# Reshaping a nanobody against a YchJ-like protein

The starting design is a nanobody modelled with its CDR3 loop lying across the helices and strands of the target, a YchJ-like middle NTF2-like domain-containing protein from Symbiodinium.

Target sequence: MRSPQSTRCPCLSGKHYKVCCRQVHKDLTAADTPEKMARARFSALAMKKYDFLIDTTHSTHVDFQEDRQAWKKQIVRNNRGFRYIGLNVTASEQREEDLYAVTIEAAAEPEKVSDVPKVLLLQECSLYRREGETWKYVAAEGLKREVVEGAGSAQQLAGLPGG

Starting nanobody: QVQLQESGGGLVQAGGSLRLSCAASGINIEFSILAWYRQTPGKQRERIAIILHDGRTKYVDSVKGRFTISRDDAKNTMYLQMNSLIPEDTAVYYCNLQLPNPNGGEQFWGRGTQVTVSS

The two are predicted to dock like this:
Amino acid sequence: MRSPQSTRCPCLSGKHYKVCCRQVHKDLTAADTPEKMARARFSALAMKKYDFLIDTTHSTHVDFQEDRQAWKKQIVRNNRGFRYIGLNVTASEQREEDLYAVTIEAAAEPEKVSDVPKVLLLQECSLYRREGETWKYVAAEGLKREVVEGAGSAQQLAGLPGG
Amino acid sequence: QVQLQESGGGLVQAGGSLRLSCAASGINIEFSILAWYRQTPGKQRERIAIILHDGRTKYVDSVKGRFTISRDDAKNTMYLQMNSLIPEDTAVYYCNLQLPNPNGGEQFWGRGTQVTVSS
């Protein structure tokens, strides 16, 4: 019997991973919209597929690094001790001819169990521009962080299934 | 407008001690990963100590047993206690803050504080 987590896409689209973000993880051009790329990047983050994050970061991103190994190590360090548990895409809009904005709410939680569950809610507007035929992440705007106690409230805010 | 400000650096004789502070503003350090780096001229920055949001720490061998990283989330500040200093500890010391974000996390740097250990 498969667990719901083992078959459901981490991006919380409601689809199974293999017919959702896996398609983009196998072929970047399968993300024909910036929203699909944002979902695929979040799924990659949740699954610790950090090479996908590097491959889908626009060359003009301020943190773009030629040294791929150093960049990957930094991503590992930035996320040590946390897991990503939810995503809610709240808007997708064109800002300029070749610039799209995908507004998201994401949830992360400490991997180590504590007496009082706490969840980090992360809101941002992720900007995307094409590089060739592929949507690439360019920058974030309006990043907000909020600590929420109680898993039920955090799940609702991040679009996670109710507890 | 995240800012990290180091203080407590200066000149000290070998064998002495210093305590560095890093005060954060524009961001809450709760759930952050905090680190101290140091850099000597002509070399890359080296991470020498890290403290996770749950208090776990790790040090490079050259400072183990002599340096202690700590955090006070209520004061939005982290510290580096440096004991038994040697001339090789002379460097600019930088505080670093890392947080999860939906795109692989991000980090912030302080401006650095000079530590000089005379023999």

Residues are numbered sequentially along each chain, without an antibody numbering scheme. In CDR3, Pro100 and Pro102 rest on largely hydrophobic strand residues, while Asn103 hydrogen-bonds to a polar cluster. CDR1 contributes a salt bridge from Glu30 and aromatic packing from Phe31, and CDR2 leans on the target's Arg80, Phe82 and Pro110.

All structures and binding outcomes here are computational predictions, and none has been measured. Each variant is built from and compared with the current lead, initially the starting design. Swaps come in pairs, so an outcome belongs to both together.

## Variant 1: I27V and D54N

Ile27 in CDR1 only grazes the target's Arg145, and Asp54 in CDR2 makes similarly faint contact with its Lys112. Computed binding is essentially unchanged, and the starting design remains the current lead.

Val27 still brushes Arg145, while Asn54 has no lasting partner. These conservative swaps probably alter too little of the interface to matter.

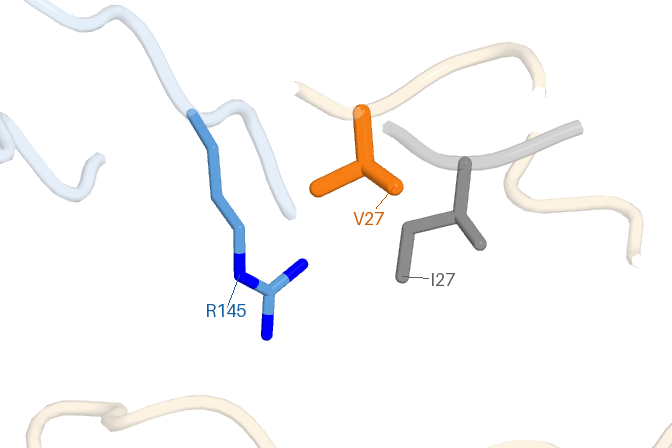
I27V beside target Arg145, with the old side chain in gray, the new one in orange and the target in blue. These views use one predicted model apiece and draw its polar contacts as dashes; the description keeps to bonds found in a majority of the models.

## Variant 2: P102D and G104D

In CDR3, Pro102 sits against the target's Ile104, Ala106, Leu122 and Glu124, and the Gly104 backbone hydrogen-bonds to its Asn78 and Asn79. The pair is predicted to impair binding severely.

The variant cannot be placed reliably, so its contacts are unknown. Bringing a carboxylate onto a mostly nonpolar patch, beside an acidic residue, is plausibly costly.

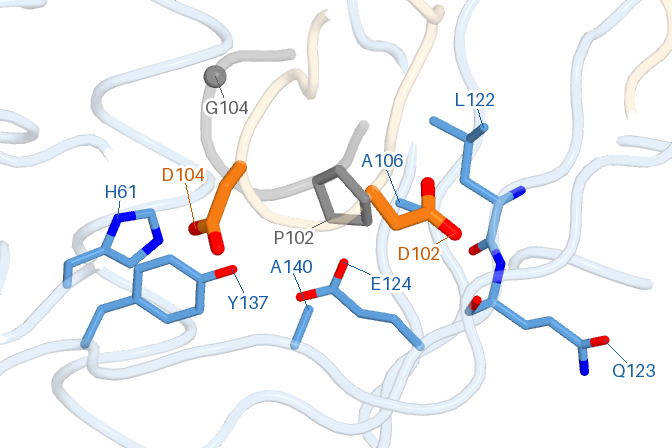
P102D and G104D laid onto the earlier pose, near target Leu122, Glu124 and Tyr137.

## Variant 3: L52S and P100Y

Leu52 in CDR2 leans on target Arg80. Pro100 in CDR3 touches target Phe82, Tyr84 and Leu120, and its backbone hydrogen-bonds to Arg145. This variant is predicted to bind worse.

No dependable arrangement of the complex emerges. Tyrosine may be too large for the proline's place, and serine offers little surface to replace the leucine.

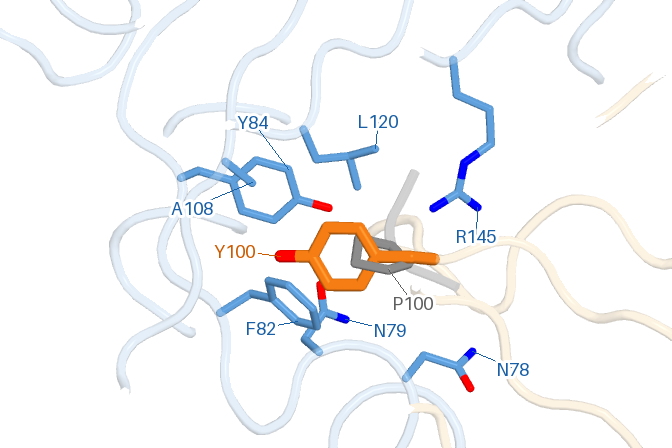
P100Y among target Phe82, Tyr84, Leu120 and Arg145.

## Variant 4: H53M and N103V

His53 in CDR2 contacts target Phe82 and Pro110. Asn103 in CDR3 hydrogen-bonds to target Arg41, Glu124 and Ser126 while resting on Tyr137. Computed binding goes down sharply.

The new contacts are uncertain, but valine's side chain can neither donate nor accept a hydrogen bond, so it would likely leave that polar cluster unsatisfied.

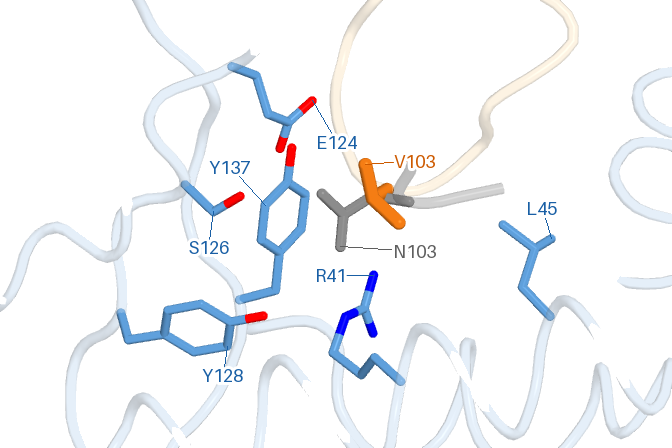
N103V with target Arg41, Glu124, Ser126 and Tyr137.

## Variant 5: N103F and G104Y

These CDR3 neighbours both make hydrogen bonds, Asn103 to the polar cluster and Gly104 to the target's helical Asn78 and Asn79. The predicted effect is negative.

The nanobody's position is poorly defined. Two aromatic rings may crowd the loop, and phenylalanine lacks the amide that asparagine uses for bonding.

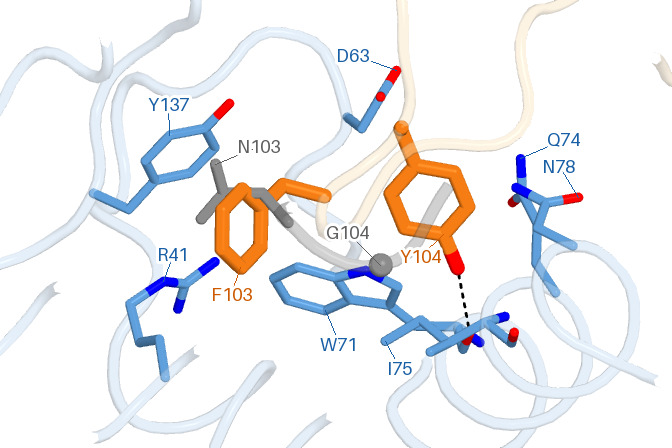
N103F and G104Y near target Arg41, Trp71, Asn78 and Tyr137.

## Variant 6: N101D and G104E

Both CDR3 residues hydrogen-bond through the backbone, Asn101 to target Tyr84 and Gly104 to target Asn78 and Asn79. The modelled interface deteriorates.

Without a trustworthy structure, any explanation is tentative. The added negative charges could be hard to bury in a loop so close to the target's Glu124.

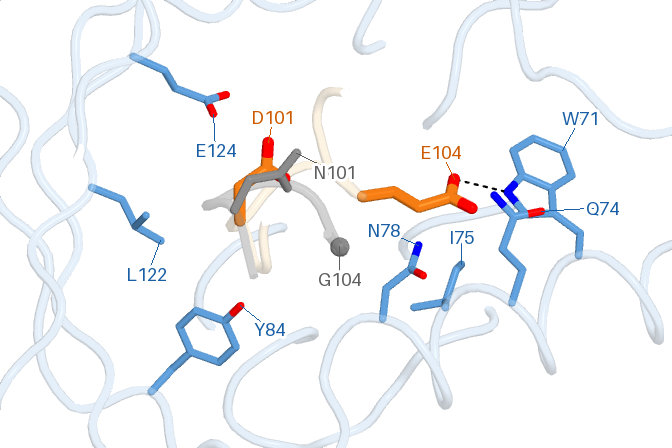
N101D and G104E alongside target Asn78, Tyr84 and Glu124.

## Variant 7: P102A and G104A

Alanine replaces both Pro102, which covers the strand patch around target Leu122, and Gly104, which bonds to target Asn78 and Asn79. Together the swaps are predicted to impair binding.

The binding geometry is again unresolved. Since even small, neutral replacements fare poorly, CDR3 may depend on proline's rigidity, glycine's unusual backbone angles, or both.

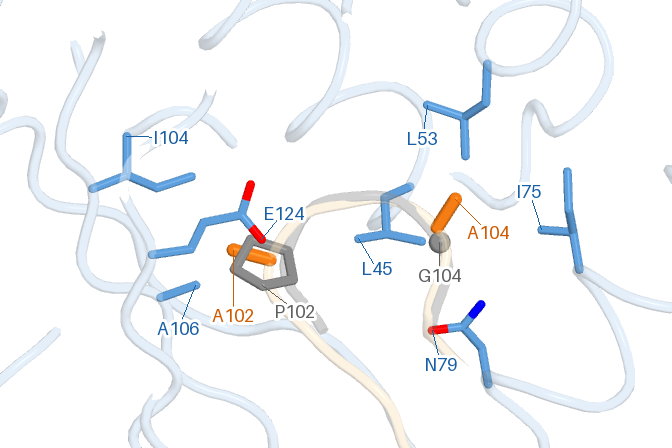
P102A and G104A with target Ile75, Asn79, Ile104 and Ala106.

## Variant 8: L99V and P100A

Leu99 in CDR3 lies against target Arg145. Pro100 makes a backbone hydrogen bond to that arginine and touches target Phe82, Tyr84 and Leu120. Computed binding goes up, and this variant becomes the current lead.

Val99 and Ala100 preserve the Arg145 contacts, although the proline's packing disappears. In CDR1, Asn28 and Glu30 gain backbone hydrogen bonds to Arg145, and Ile33 meets target Arg77. Smaller side chains may let the loops settle differently, outweighing losses that include the salt bridge from binder Glu106 to Arg145.

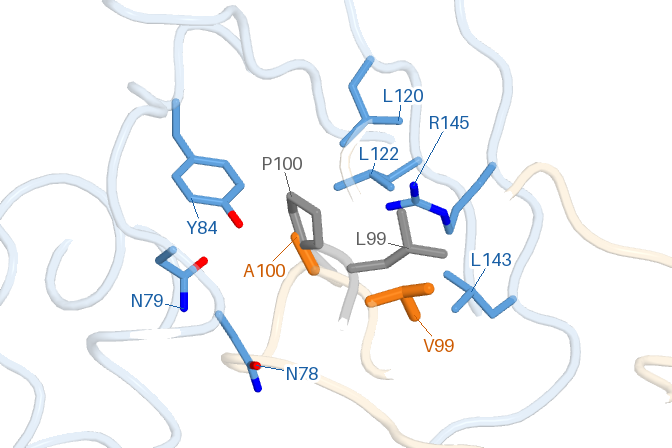
L99V and P100A beside target Tyr84, Leu120 and Arg145.

## Variant 9: E30D and P102F

Glu30 in CDR1 forms a salt bridge with target Lys118 and also contacts Arg145 and Val147. Pro102 occupies the hydrophobic strand patch. The pair is predicted to bind worse than the current lead.

Asp30 keeps those contacts but lies near the target's like-charged Glu149. Phe102 covers the patch and adds a backbone hydrogen bond to target Arg41, yet binder Ile27 and Ala100 lose contacts with Arg145. Repulsion or a displaced loop could outweigh the new packing.

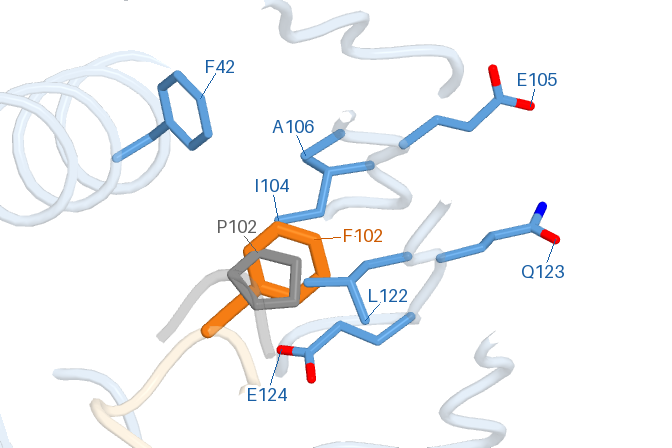
P102F among target Ile104, Ala106, Leu122 and Glu124.

## Variant 10: I33V and Q98E

Ile33 in CDR1 rests on target Arg77, while Gln98 in CDR3 only skims the helical residues Gln74, Arg77 and Asn78. The modelled interface improves, and both swaps are carried forward.

Glu98 forms a salt bridge with Arg77 and both touches and hydrogen-bonds to Gln74. Val33 maintains its Arg77 contact. Placing an acid opposite the arginine is a plausible source of the gain, though valine's share cannot be separated.

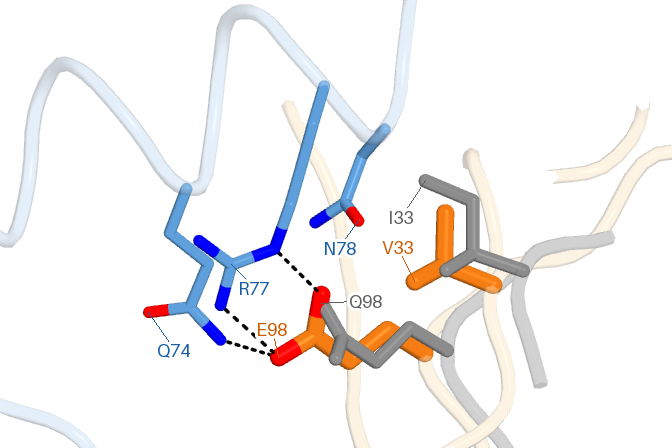
Q98E and I33V facing target Gln74, Arg77 and Asn78.

## Variant 11: N28L and V99Y

Both positions engage target Arg145, Asn28 in CDR1 by a backbone hydrogen bond and Val99 in CDR3 by packing. Computed binding goes down.

Tyr99 reaches target Leu143, Arg145 and the Lys144 backbone, but Leu28 hardly meets the arginine. Binder Glu98 also loses its hydrogen bond to Gln74, and binder Glu106 approaches the target's acidic Asp63. The tyrosine's extra contacts apparently fail to compensate.

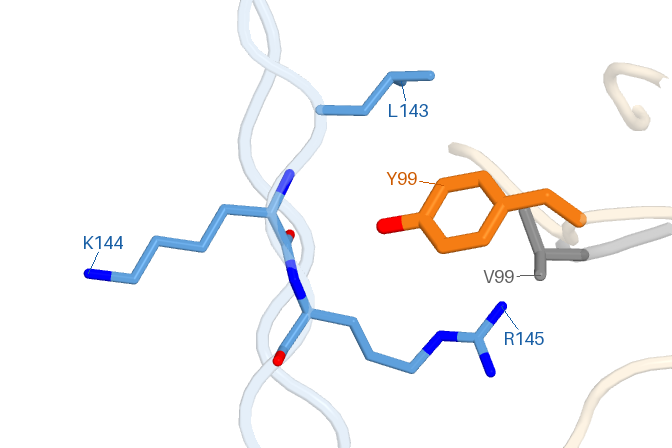
V99Y next to target Leu143, Lys144 and Arg145.

## Variant 12: F31V and N101V

In the current lead, Phe31 of CDR1 spans target Phe82, Pro110, Lys118 and Val147. Asn101 of CDR3 now hydrogen-bonds to target Glu124 and touches Leu143. The predicted effect is strongly negative.

Val31 retains only Phe82 of those partners, though it picks up Leu120 and Arg145. Val101 keeps Leu143 without the hydrogen bond, and binder Glu98 parts from Gln74. Lost aromatic coverage and lost polar bonds may both contribute.

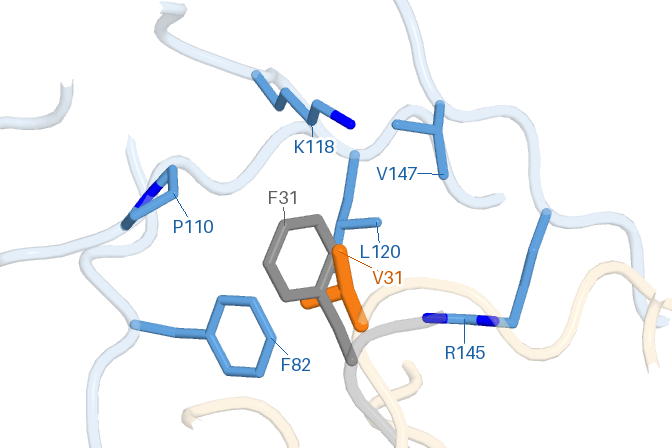
F31V with target Phe82, Pro110, Lys118 and Val147.

## Variant 13: F31S and E98S

Phe31 covers the surface around target Phe82, and Glu98 ties CDR3 to target Gln74 and Arg77. This variant is predicted to bind far worse.

Ser31 is left with Phe82 and a backbone hydrogen bond to target Arg145, while Ser98 scarcely reaches the helix. Serine seems too small to replace the ring, and it has no charge to sustain the salt bridge.

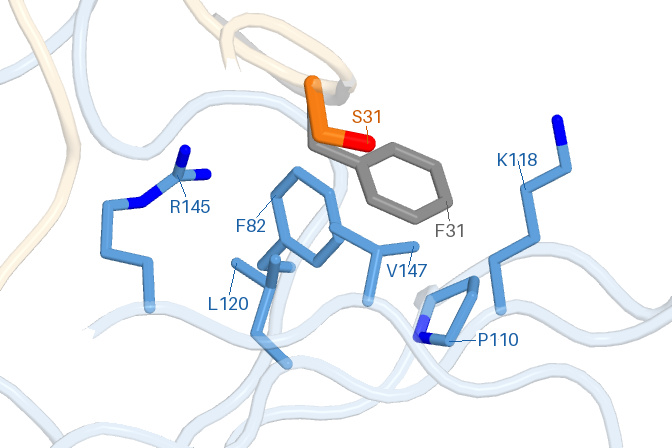
F31S near target Phe82, Pro110 and Arg145.

## Variant 14: N28W and E98W

Asn28 bonds through its backbone to target Arg145, while Glu98 pairs with target Arg77 and Gln74. The modelled interface deteriorates greatly.

Trp28 preserves the backbone bond. Trp98 lies against target Asn78 with neither of glutamate's polar interactions, and binder Val33 loses Arg77. This suggests that bulk is a poor substitute for complementary charge along the helix.

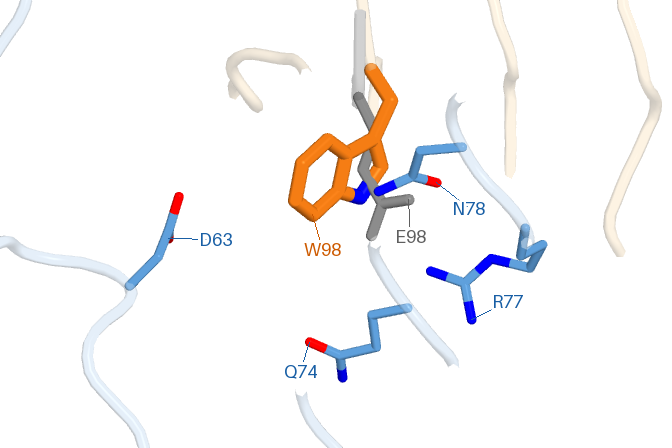
E98W beside target Gln74, Arg77 and Asn78.

## Variant 15: F31L and L52A

Phe31 touches target Phe82, Pro110, Lys118 and Val147, whereas Leu52 in CDR2 now only brushes target Arg77 and Arg80. The swaps are predicted to impair binding.

Leu31 keeps that packing except for Lys118, and Ala52 has no persistent contact. Hydrogen bonds from binder Glu98 to Gln74 and Ala100 to Arg145 also disappear. The setback is smaller than in the variants carrying Val31 or Ser31, consistent with leucine partly replacing the ring, although the accompanying swaps differ.

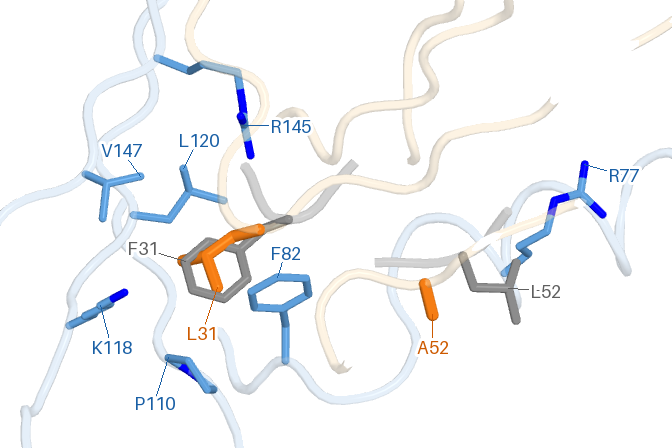
F31L and L52A with target Arg77, Phe82, Pro110 and Lys118.

## Variant 16: N101T and E106A

In CDR3, Asn101 hydrogen-bonds to target Glu124 and contacts Leu143, while Glu106 holds its negative charge near that same Glu124. The pair is predicted to improve binding and joins the current lead.

Thr101 keeps the Leu143 contact without the hydrogen bond, and the binder's new Ala106 just grazes target Asp63. Relief of repulsion may explain the gain. Threonine makes the same contact as valine did in variant 12, so its own contribution is unclear.

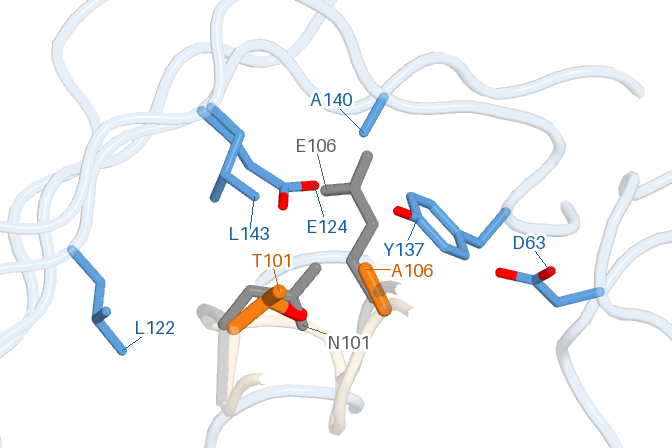
N101T and E106A near target Asp63, Glu124 and Leu143.

## Variant 17: N28Y and G104Y

Asn28 in CDR1 and Gly104 in CDR3 make backbone hydrogen bonds to target Arg145 and Asn79, respectively. Computed binding goes down steeply.

Tyr28 retains its bond. Tyr104 loses Asn79 but nestles against target Leu53, Trp71, Ile75 and Tyr137 and hydrogen-bonds to His61 and Asp63. Meanwhile, binder Asn103 loses its backbone bond to Arg41, and Glu98 its bond to Gln74. The contacts alone do not explain so large a drop, though replacing glycine may strain the loop.

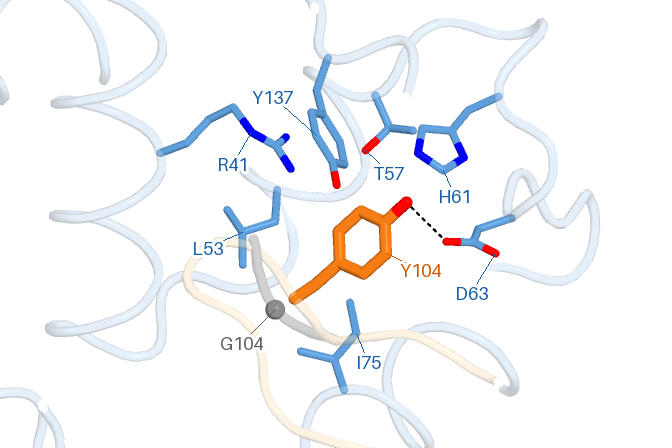
G104Y among target Leu53, His61, Asp63, Ile75 and Tyr137.

## Variant 18: S32P and N103D

Ser32 in CDR1 makes marginal contact with target Arg145, while Asn103 in CDR3 hydrogen-bonds to target Arg41, Glu124 and Ser126. The predicted effect is large and negative, so the current lead stands.

Asp103 gains a salt bridge with Arg41 but faces Glu124 with a like charge where asparagine offered a hydrogen-bond donor, probably a poor trade. Pro32 still grazes Arg145 and may distort CDR1, since binder Glu30 loses its contacts with Arg145 and Val147.

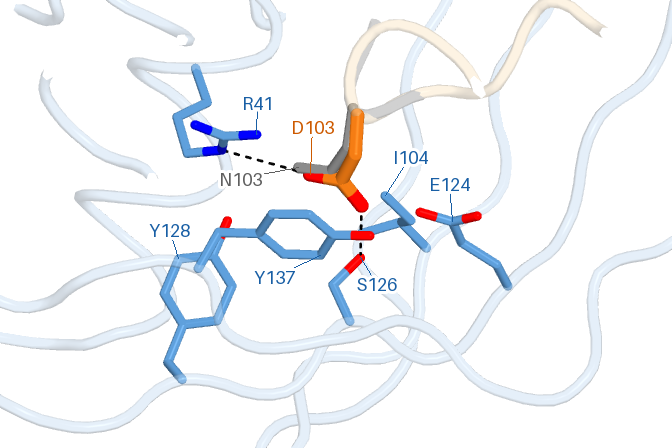
N103D with target Arg41, Glu124, Ser126 and Tyr137.

## The resulting design

The best design overall carries I33V, Q98E, L99V, P100A, N101T and E106A, from variants 8, 10 and 16. It is predicted to bind far better than the starting nanobody, and its interface is modelled with confidence.

Final nanobody: QVQLQESGGGLVQAGGSLRLSCAASGINIEFSVLAWYRQTPGKQRERIAIILHDGRTKYVDSVKGRFTISRDDAKNTMYLQMNSLIPEDTAVYYCNLEVATPNGGAQFWGRGTQVTVSS

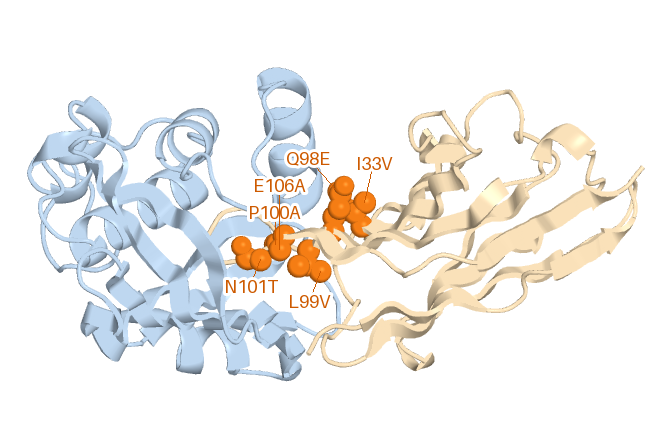
The final complex, with the target in pale blue, the nanobody in pale orange and the changed side chains as orange spheres.

## What this target wants from a binder

The predictions favor keeping Pro102, Asn103 and Gly104 in CDR3: a compact ring for the hydrophobic strand patch, a neutral amide between the target's oppositely charged Arg41 and Glu124, and glycine beside its Asn79. Every variant that alters this segment is predicted to bind worse, even when it gains contacts.

Around that core, they favor a large hydrophobic side chain at binder position 31, preferably phenylalanine, against target Phe82, and glutamate at position 98 to meet target Arg77 and Gln74. Compact residues at positions 99 to 101 suit the surface around target Leu143 and Arg145, where the backbones of binder Asn28, Glu30 and Ala100 hold the arginine. A small, neutral residue appears suitable at binder position 106.

The predictions disfavor acids near target Glu124, aromatic bulk at binder positions 98 to 100 and 102 to 104, and shrinking Phe31. Because every swap has a partner, these preferences for single positions remain inferences.